A nanobody and the surface of a Rieske domain

Let's begin with the surface our binder covers. It belongs to a Rieske (2Fe-2S) domain-containing protein, and it is a patch of beta strands and neighbouring loops, where hydrophobic side chains sit among polar and charged ones. The binder is a nanobody of 122 residues. The structures here are computed, and every effect on binding is a judgement from how a prediction model rates the interface, with nothing measured.

Here is the target: MTSQHQPDDMTKQVQVAPAGELPPGQRKLVFVDGRSIVLFNIDGALHAIDNSCPHNGASLANGRLEGSILQCPAHGLRFDLAKSCEPGSASLCLRRFQLREEEGSLMLLVESSTAP

And here is the starting nanobody: EVQLVESGGGLVQPGRSLTLSCAASGFTVSSYVTGWYRQAPGKQRELVALISSGSTDYADSVKGRFTISRDNAKNSIYLQMNSLRPEDTALYYCAKSRSPGTADLDGNNLYWGQGTQVTVSS

Predicted structure:
Amino acid sequence: MTSQHQPDDMTKQVQVAPAGELPPGQRKLVFVDGRSIVLFNIDGALHAIDNSCPHNGASLANGRLEGSILQCPAHGLRFDLAKSCEPGSASLCLRRFQLREEEGSLMLLVESSTAP
Amino acid sequence: EVQLVESGGGLVQPGRSLTLSCAASGFTVSSYVTGWYRQAPGKQRELVALISSGSTDYADSVKGRFTISRDNAKNSIYLQMNSLRPEDTALYYCAKSRSPGTADLDGNNLYWGQGTQVTVSS
């Protein structure tokens, strides 16, 4: 039996908020297992990314957001949250995480550090 | 009842240091995301620093100058502010998250104190 529809032992779900507590234009910072993940709602589309800028590790939590373009506050690198990172590009890519809504709550999928 | 009481604000010259304190009651500080926000005149309240289970996050404008810490025995949170600049002038609020591991960056759904004023001017 494949585990395609179940969290495996290396992935866990974290309840991060009621679904209505991340309306468009707002952000949340989630601390889980020693990592920080920033959540955005951009015009109804939810995004979860590693809070550490891939350039230099700066916190992206307070980055300027213009439409879907997030600007790192340290050096001004710009990331389009609506687009995939191009394969083979020299551009740095954001690490992304999945969000799902279950029974009125937002659930963040993260890799578990306590996998069996 | 959750209460957060800030202290330690004042008038200081640029380049000097100041330590803010927040005494918490009604919850255990080590069990939630806690931290500091600030609001300058005419601006929105903004995140300064958060602490949760040994992890911290800082606004880029204060990183390397400010340090958040907590004392679990005194149920208190602190903000050490070094190399203060005029743009750090603001009313500083201690805050507690509603959820143990998640904090609203826009200041919604948080418990707040009354604030302590920090003014940096020559």
């Amino acid at each position: 039996m494949t585990s395609q529809h179940q969290p495996d032992d290396m992935t866990k779900q974290v309840q991060v908020a009621p679904a209505g507590e991340l309306p468009p234009g707002q952000r949340k910072l989630v601390f889980v297992d020693g990592r920080s993940i920033v959540l955005f709602n951009i015009d109804g589309a939810l995004h979860a990314i590693d809070n550490s800028c891939p350039h230099n590790g700066a916190s992206l939590a307070n980055g300027r957001l213009e439409g879907s373009i997030l600007q790192c506050p340290a050096h001004g690198l710009r990331f389009d949250l609506a687009k995939s990172c191009e394969p083979g590009s020299a551009s740095l890519c954001l690490r992304r995480f999945q969000l799902r809504e279950e029974e009125g709550s937002l659930m963040l999928l993260v890799e578990s550090s306590t996998a069996p | 009842e959750v209460q957060l009481v800030e202290s330690g604000g004042g008038l200081v010259q640029p380049g000097r240091s100041l330590t803010l304190s927040c005494a918490a009651s009604g919850f255990t500080v080590s069990s939630y995301v806690t931290g500091w926000y600030r609001q300058a005149p005419g601006k929105q309240r903004e995140l300064v620093a958060l602490i949760s289970s040994g992890s911290t996050d800082y606004a880029d404008s204060v990183k390397g100058r400010f340090t958040i810490s907590r004392d679990n025995a005194k149920n208190s949170i602190y903000l050490q502010m070094n190399s203060l600049r005029p743009e750090d002038t603001a009313l500083y609020y201690c805050a507690k998250s509603r959820s143990p591991g998640t904090a609203d960056l826009d200041g919604n759904n948080l418990y707040w104190g009354q604030g302590t004023q920090v003014t940096v001017s020559s």

Numbering runs sequentially along each chain, without an antibody scheme. In the starting model, the binder's CDR3 loop lies along a target strand, making backbone hydrogen bonds to its R27, L29 and F31. Residues from CDR1 and CDR2 gather around that same F31, and the binder's framework reaches the target's P73 and A74.

Our first trial is L105D. The binder's L105, in CDR3, pairs its backbone with target R27 and rests against R27, K28, L29 and A61. What follows for binding is a large predicted impairment. The variant cannot be placed on the target with confidence. Aspartate is shorter than leucine and charged, so it probably pays a heavy price for shedding water at a spot suited to hydrocarbon. We keep the starting design.

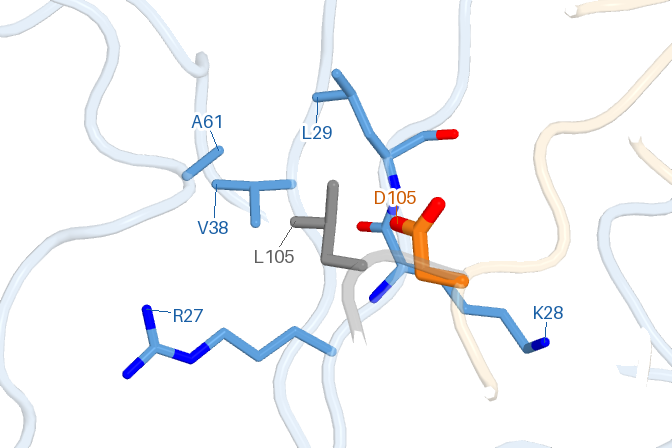
L105D is laid onto the earlier pose beside target R27, K28, L29 and A61, with the old side chain gray, the new one orange and the target's residues blue. Throughout, dashed lines are the polar contacts of just the one model drawn; some don't hold up in repeat predictions, and the text doesn't count them.

The next trial combines V33L and D106N. The binder's V33, in CDR1, touches target F31, while D106, in CDR3, lies against target Q26 and hydrogen bonds to the backbone of R27. Following these mutations, the complex is predicted to be far less stable, and no reliable pose emerges. Leucine may crowd F31, or asparagine may be a poorer partner for that backbone, but we cannot separate the two.

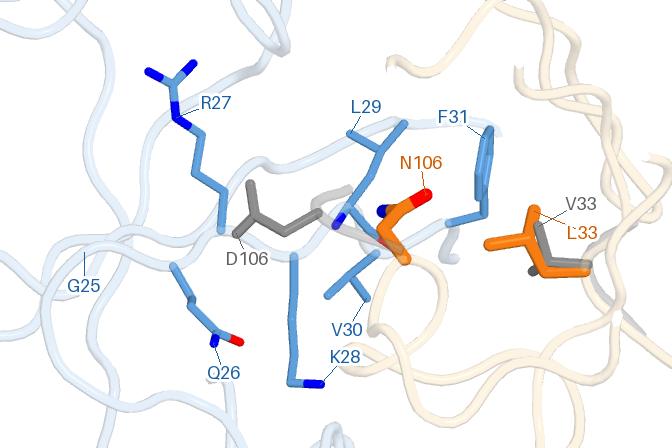
V33L and D106N are laid onto the earlier pose near target Q26, R27 and F31.

Now take D104T. The binder's D104, in CDR3, forms a salt bridge with target K28, though it also sits near the negative charge of target E21. So here's the deal with this variant: it is predicted to bind far worse than the start. There is no trustworthy pose to inspect, but threonine is neutral, and losing the attraction to K28 plausibly outweighs any relief from E21.

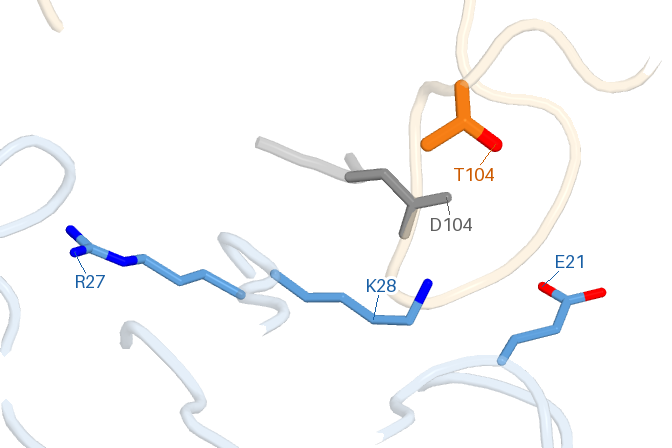
D104T is laid onto the earlier pose beside target E21, R27 and K28.

Next come R98N and L105I together, both in CDR3. The binder's R98 only grazes target E21, and L105, you'll recall, lies against target R27, K28, L29 and A61. This variant's modelled engagement with the target likely intensifies, and it becomes the best design so far. N98 still just brushes E21, and I105 keeps the leucine's neighbours and backbone bond, so the contacts don't explain the gain. Isoleucine's liking for an extended backbone might help, but either mutation could be responsible. We carry both forward.

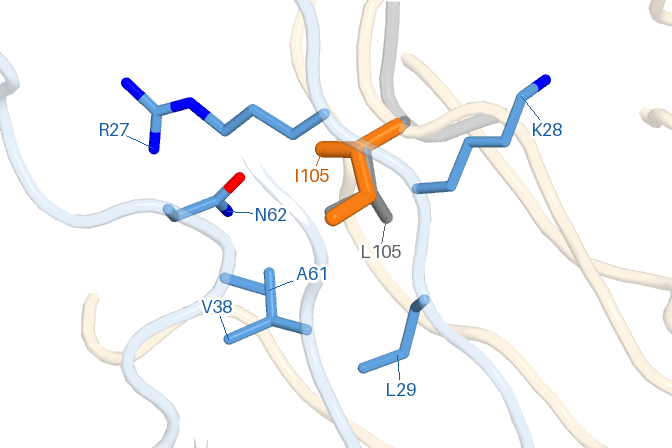
L105I is shown among target R27, K28, L29 and A61.

On that background we try A103V. The binder's A103, in CDR3, meets target L29 through a backbone hydrogen bond. The variant's affinity is estimated to be higher than that of the best design so far. Valine preserves the bond and adds packing against L29. The likely benefit is extra buried hydrophobic surface, from a branched residue that is comfortable in a strand. A103V is carried forward too.

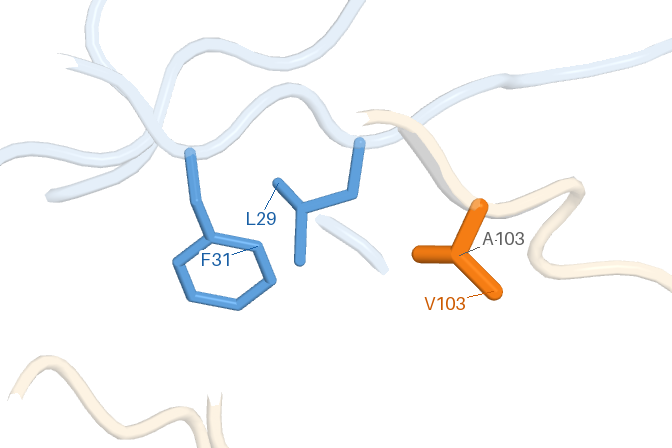
A103V is shown beside target L29 and F31.

This trial is D104Q. In the best design so far, the binder's D104 leans on target K28 and forms the salt bridge with it. The computed effect on binding is strongly negative, and the model finds no convincing placement. Glutamine can hydrogen bond, but it is longer and uncharged, which suggests that polarity alone cannot stand in for the aspartate.

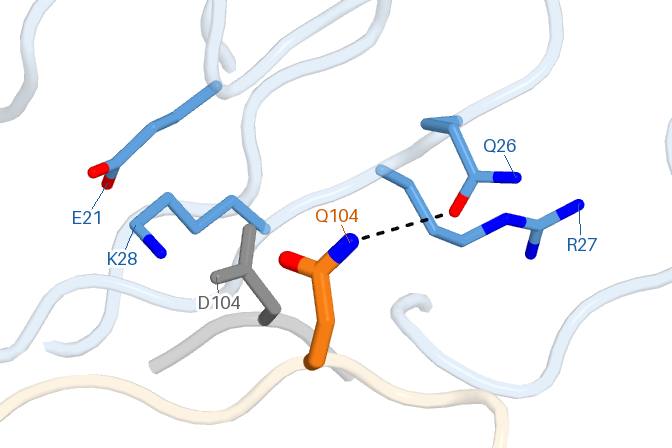
D104Q is shown with target E21, Q26, R27 and K28.

Now the binder is changed by I105Q, replacing the isoleucine that nestles against target R27, K28, L29 and A61. What follows in the prediction is severely impaired binding, without a dependable pose. Glutamine has no charge, so charge cannot be the whole story at this position. Taken with the aspartate result, it suggests that this patch needs a nonpolar side chain.

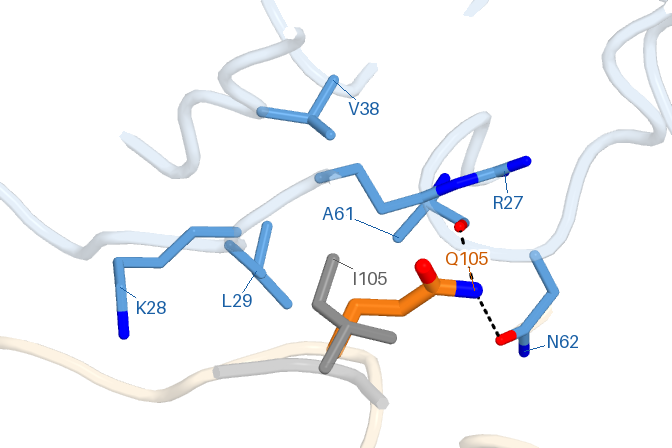
I105Q is shown among target R27, K28, L29 and A61.

Let's move to CDR2 for S52G. The binder's S52 sits against target F31. Following this mutation, the modelled complex is about equally stable. Glycine, with no side chain, makes only glancing contact with F31, so the serine's contribution appears small. The best design so far stays as it is, with its serine.

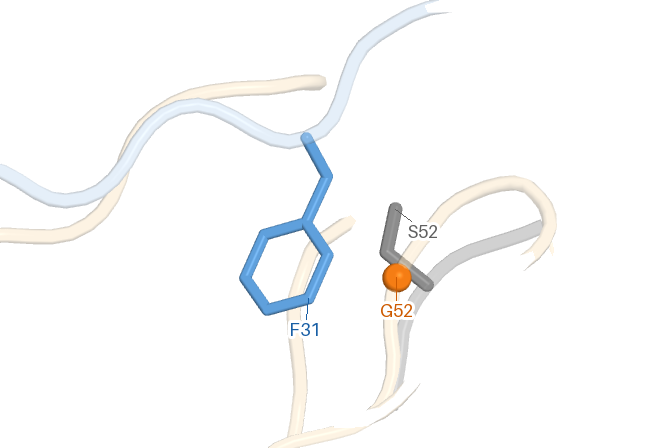
S52G is shown next to target F31.

The next trial pairs S55P in CDR2 with N108D in CDR3. The binder's S55 touches target F31, and N108 hydrogen bonds to target Q26. Here's the deal with this pair: the variant is expected to bind worse than the best design so far. Proline still meets F31 and also reaches target G34, but D108 has no lasting contact with the target. Losing the Q26 bond may be the cost, or proline may constrain CDR2 awkwardly. Neither mutation is kept.

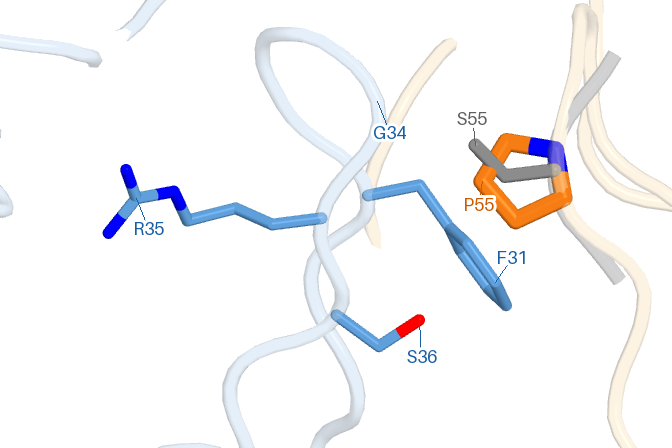
S55P is shown near target F31, G34, R35 and S36.

Now consider G101E with D106K, both in CDR3. The binder's G101 pairs its backbone with target F31, and D106 hydrogen bonds to the backbone of target R27. By the model's account, engagement with the target likely fades. E101 retains its backbone bond, whereas K106 loses the aspartate's bond and lies against R27, positive charge beside positive charge. The binder's T102 also stops packing against target V16. Repulsion is a reasonable suspect, although the glutamate may share the blame.

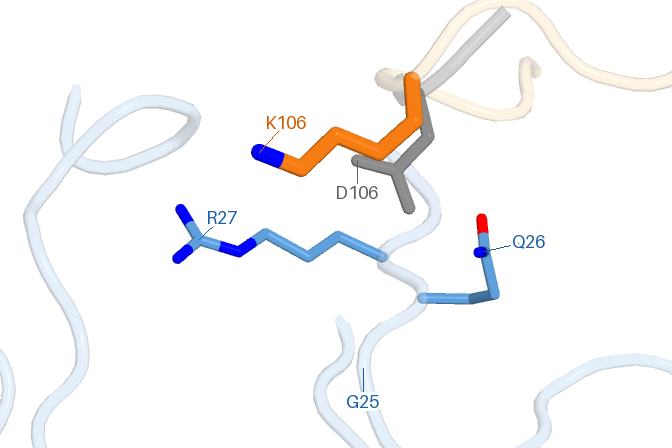
D106K is shown beside target G25, Q26 and R27.

We turn to D104W, which puts tryptophan in place of the binder's salt bridge partner for target K28. The variant's affinity is estimated to be far lower than that of the best design so far. The big ring spreads across target E21, L22, P23, Q26, R27 and K28, but the salt bridge is gone. Nearby, the binder's T102 loses its hydrogen bond and packing with target V16, and V103 no longer presses on target L29, so the bulk probably displaces the loop. Notice that threonine, glutamine and tryptophan all remove the negative charge, which is the simplest explanation for their shared result.

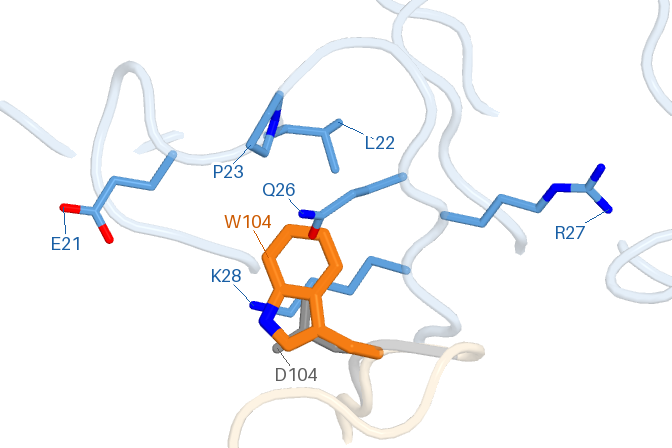
D104W is shown with target E21, L22, P23, Q26, R27 and K28.

Our next trial joins S55G to T102V. The binder's S55 contacts target F31. Its T102, in CDR3, fits against target V16, K28 and V30 and hydrogen bonds to the V16 backbone. The predicted effect on binding is sharply negative. G55 only skims target F31 and G34, and V102 has just faint contact with target V14, Q15, V16, F31 and V32. Valine has nearly threonine's shape but lacks its hydroxyl, so a lost anchoring bond is a tempting explanation. Still, glycine may also loosen CDR2, and neither mutation is tested alone.

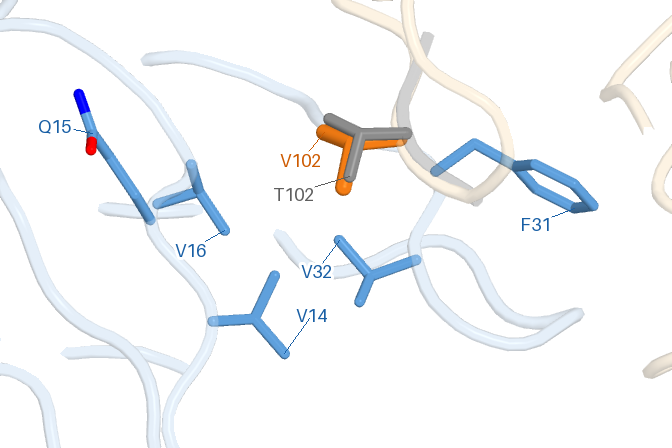
T102V is shown near target V14, Q15, V16, F31 and V32, with the old binder laid onto the new pose.

Within CDR2, the binder is now changed by S52G and D57Y. S52 touches target F31, while D57 rests on target L29 and F31 and hydrogen bonds to N51 and S59. What follows for binding is a predicted impairment. Tyrosine lies against target L29, F31, S59 and A61 but makes neither hydrogen bond, and G52 hardly reaches F31. Elsewhere, the binder's S55 gains contact with target G34, and its D60 loses target A74. Since S52G alone changes little, the tyrosine is the likelier cause.

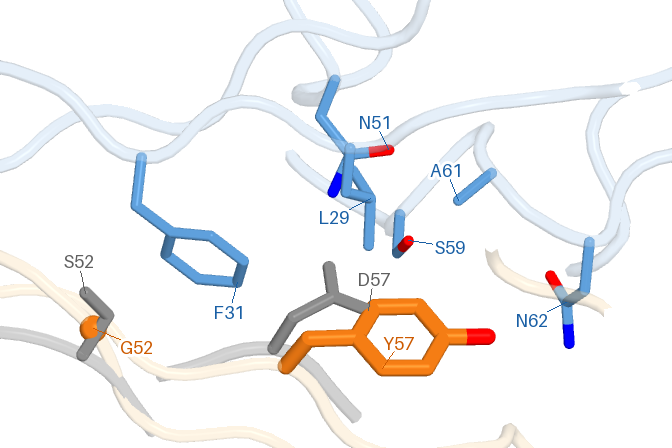
S52G and D57Y are shown with target L29, F31, N51, S59 and A61.

Then we have D57L on its own, replacing the same binder aspartate that bonds to target N51 and S59. Following this mutation, the complex is computed to be much less stable than with the best design so far. Leucine touches L29 and S59 but gives up both hydrogen bonds and the contact with target F31. A new bond from the binder's S55 to the backbone of target G34 does not compensate. Both replacements suggest that packing here is a poor substitute for aspartate's polar interactions.

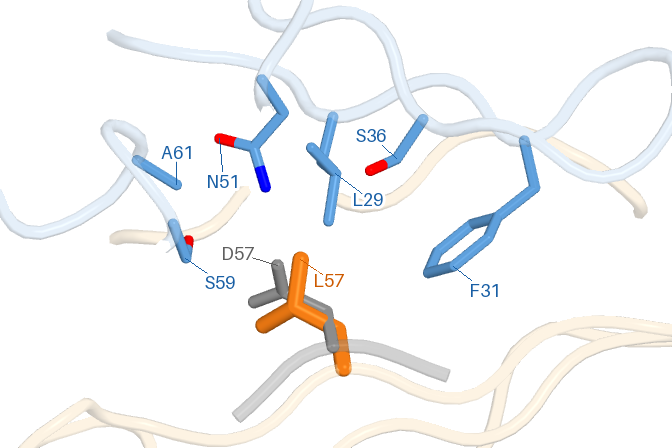
D57L is shown with target L29, F31, N51 and S59.

Next is S52M, a long, flexible side chain in place of the binder's small serine beside target F31. The deal with this variant is that it is predicted to bind about the same. Methionine contacts F31 just as serine does. With glycine also making little difference, this position seems tolerant of size. We stay with serine.

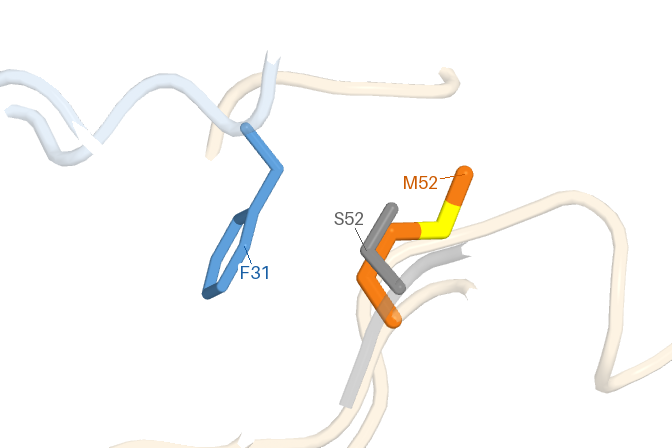
S52M is shown next to target F31.

Back in CDR3, we try G101I. The binder's G101 holds target F31 through a backbone hydrogen bond. In the prediction, this variant's engagement with the target likely intensifies. Isoleucine keeps that bond and adds contact with target V30. As with A103V, a branched hydrophobic residue probably buries more surface while favoring the strand's shape. This becomes the best design so far.

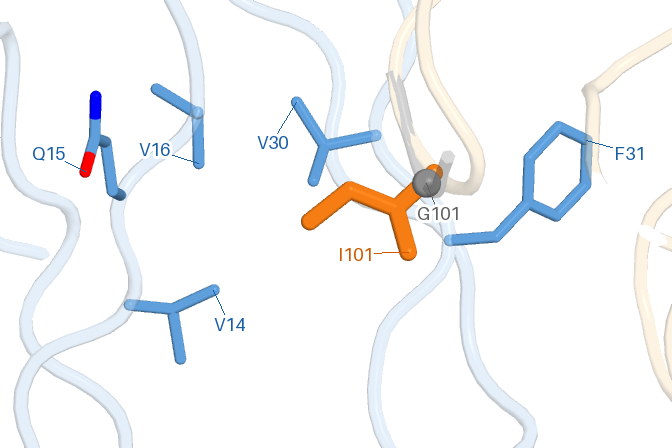
G101I is shown near target V14, Q15, V16, V30 and F31.

That design is also the best overall. It carries R98N, G101I, A103V and L105I, its interface is modelled with confidence, and it is predicted to bind far better than the start.

Here is its sequence: EVQLVESGGGLVQPGRSLTLSCAASGFTVSSYVTGWYRQAPGKQRELVALISSGSTDYADSVKGRFTISRDNAKNSIYLQMNSLRPEDTALYYCAKSNSPITVDIDGNNLYWGQGTQVTVSS

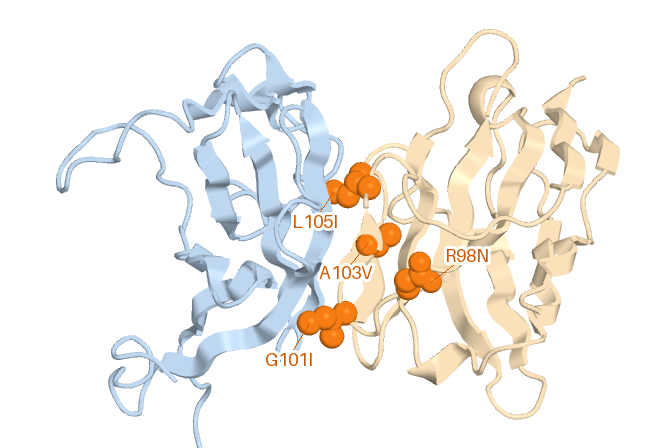
The whole final complex is shown with the target pale blue, the binder pale orange and the side chains that differ from the start as orange spheres.

So what does this target want from a binder? The predictions favor a CDR3 that runs alongside the target's strand, with binder positions 101, 103 and 105 making backbone bonds to target F31, L29 and R27. They favor branched hydrophobic side chains there: isoleucine at 101 against target V30, valine at 103 against L29, and isoleucine at 105 reaching across to A61. Between these, they favor threonine at 102, bonding to the target's V16 backbone, and aspartate at 104, paired with target K28. In CDR2 they favor aspartate at 57, bonding to target N51 and S59.

Around that core, the binder's V33, L50, S52 and S55 surround target F31, with some freedom at 52, while its D60 meets target P73 and A74 and its N108 bonds to target Q26. The predictions argue against polar residues at 105, against removing the charge at 104, and against trading the hydrogen bonds at 57 for bulk. More tentatively, since the evidence comes from paired mutations, they discourage a positive charge at 106 and the loss of the hydrogen bonds at 102 and 108. They favor added hydrophobic contact where it leaves the backbone pairing and the polar anchors intact.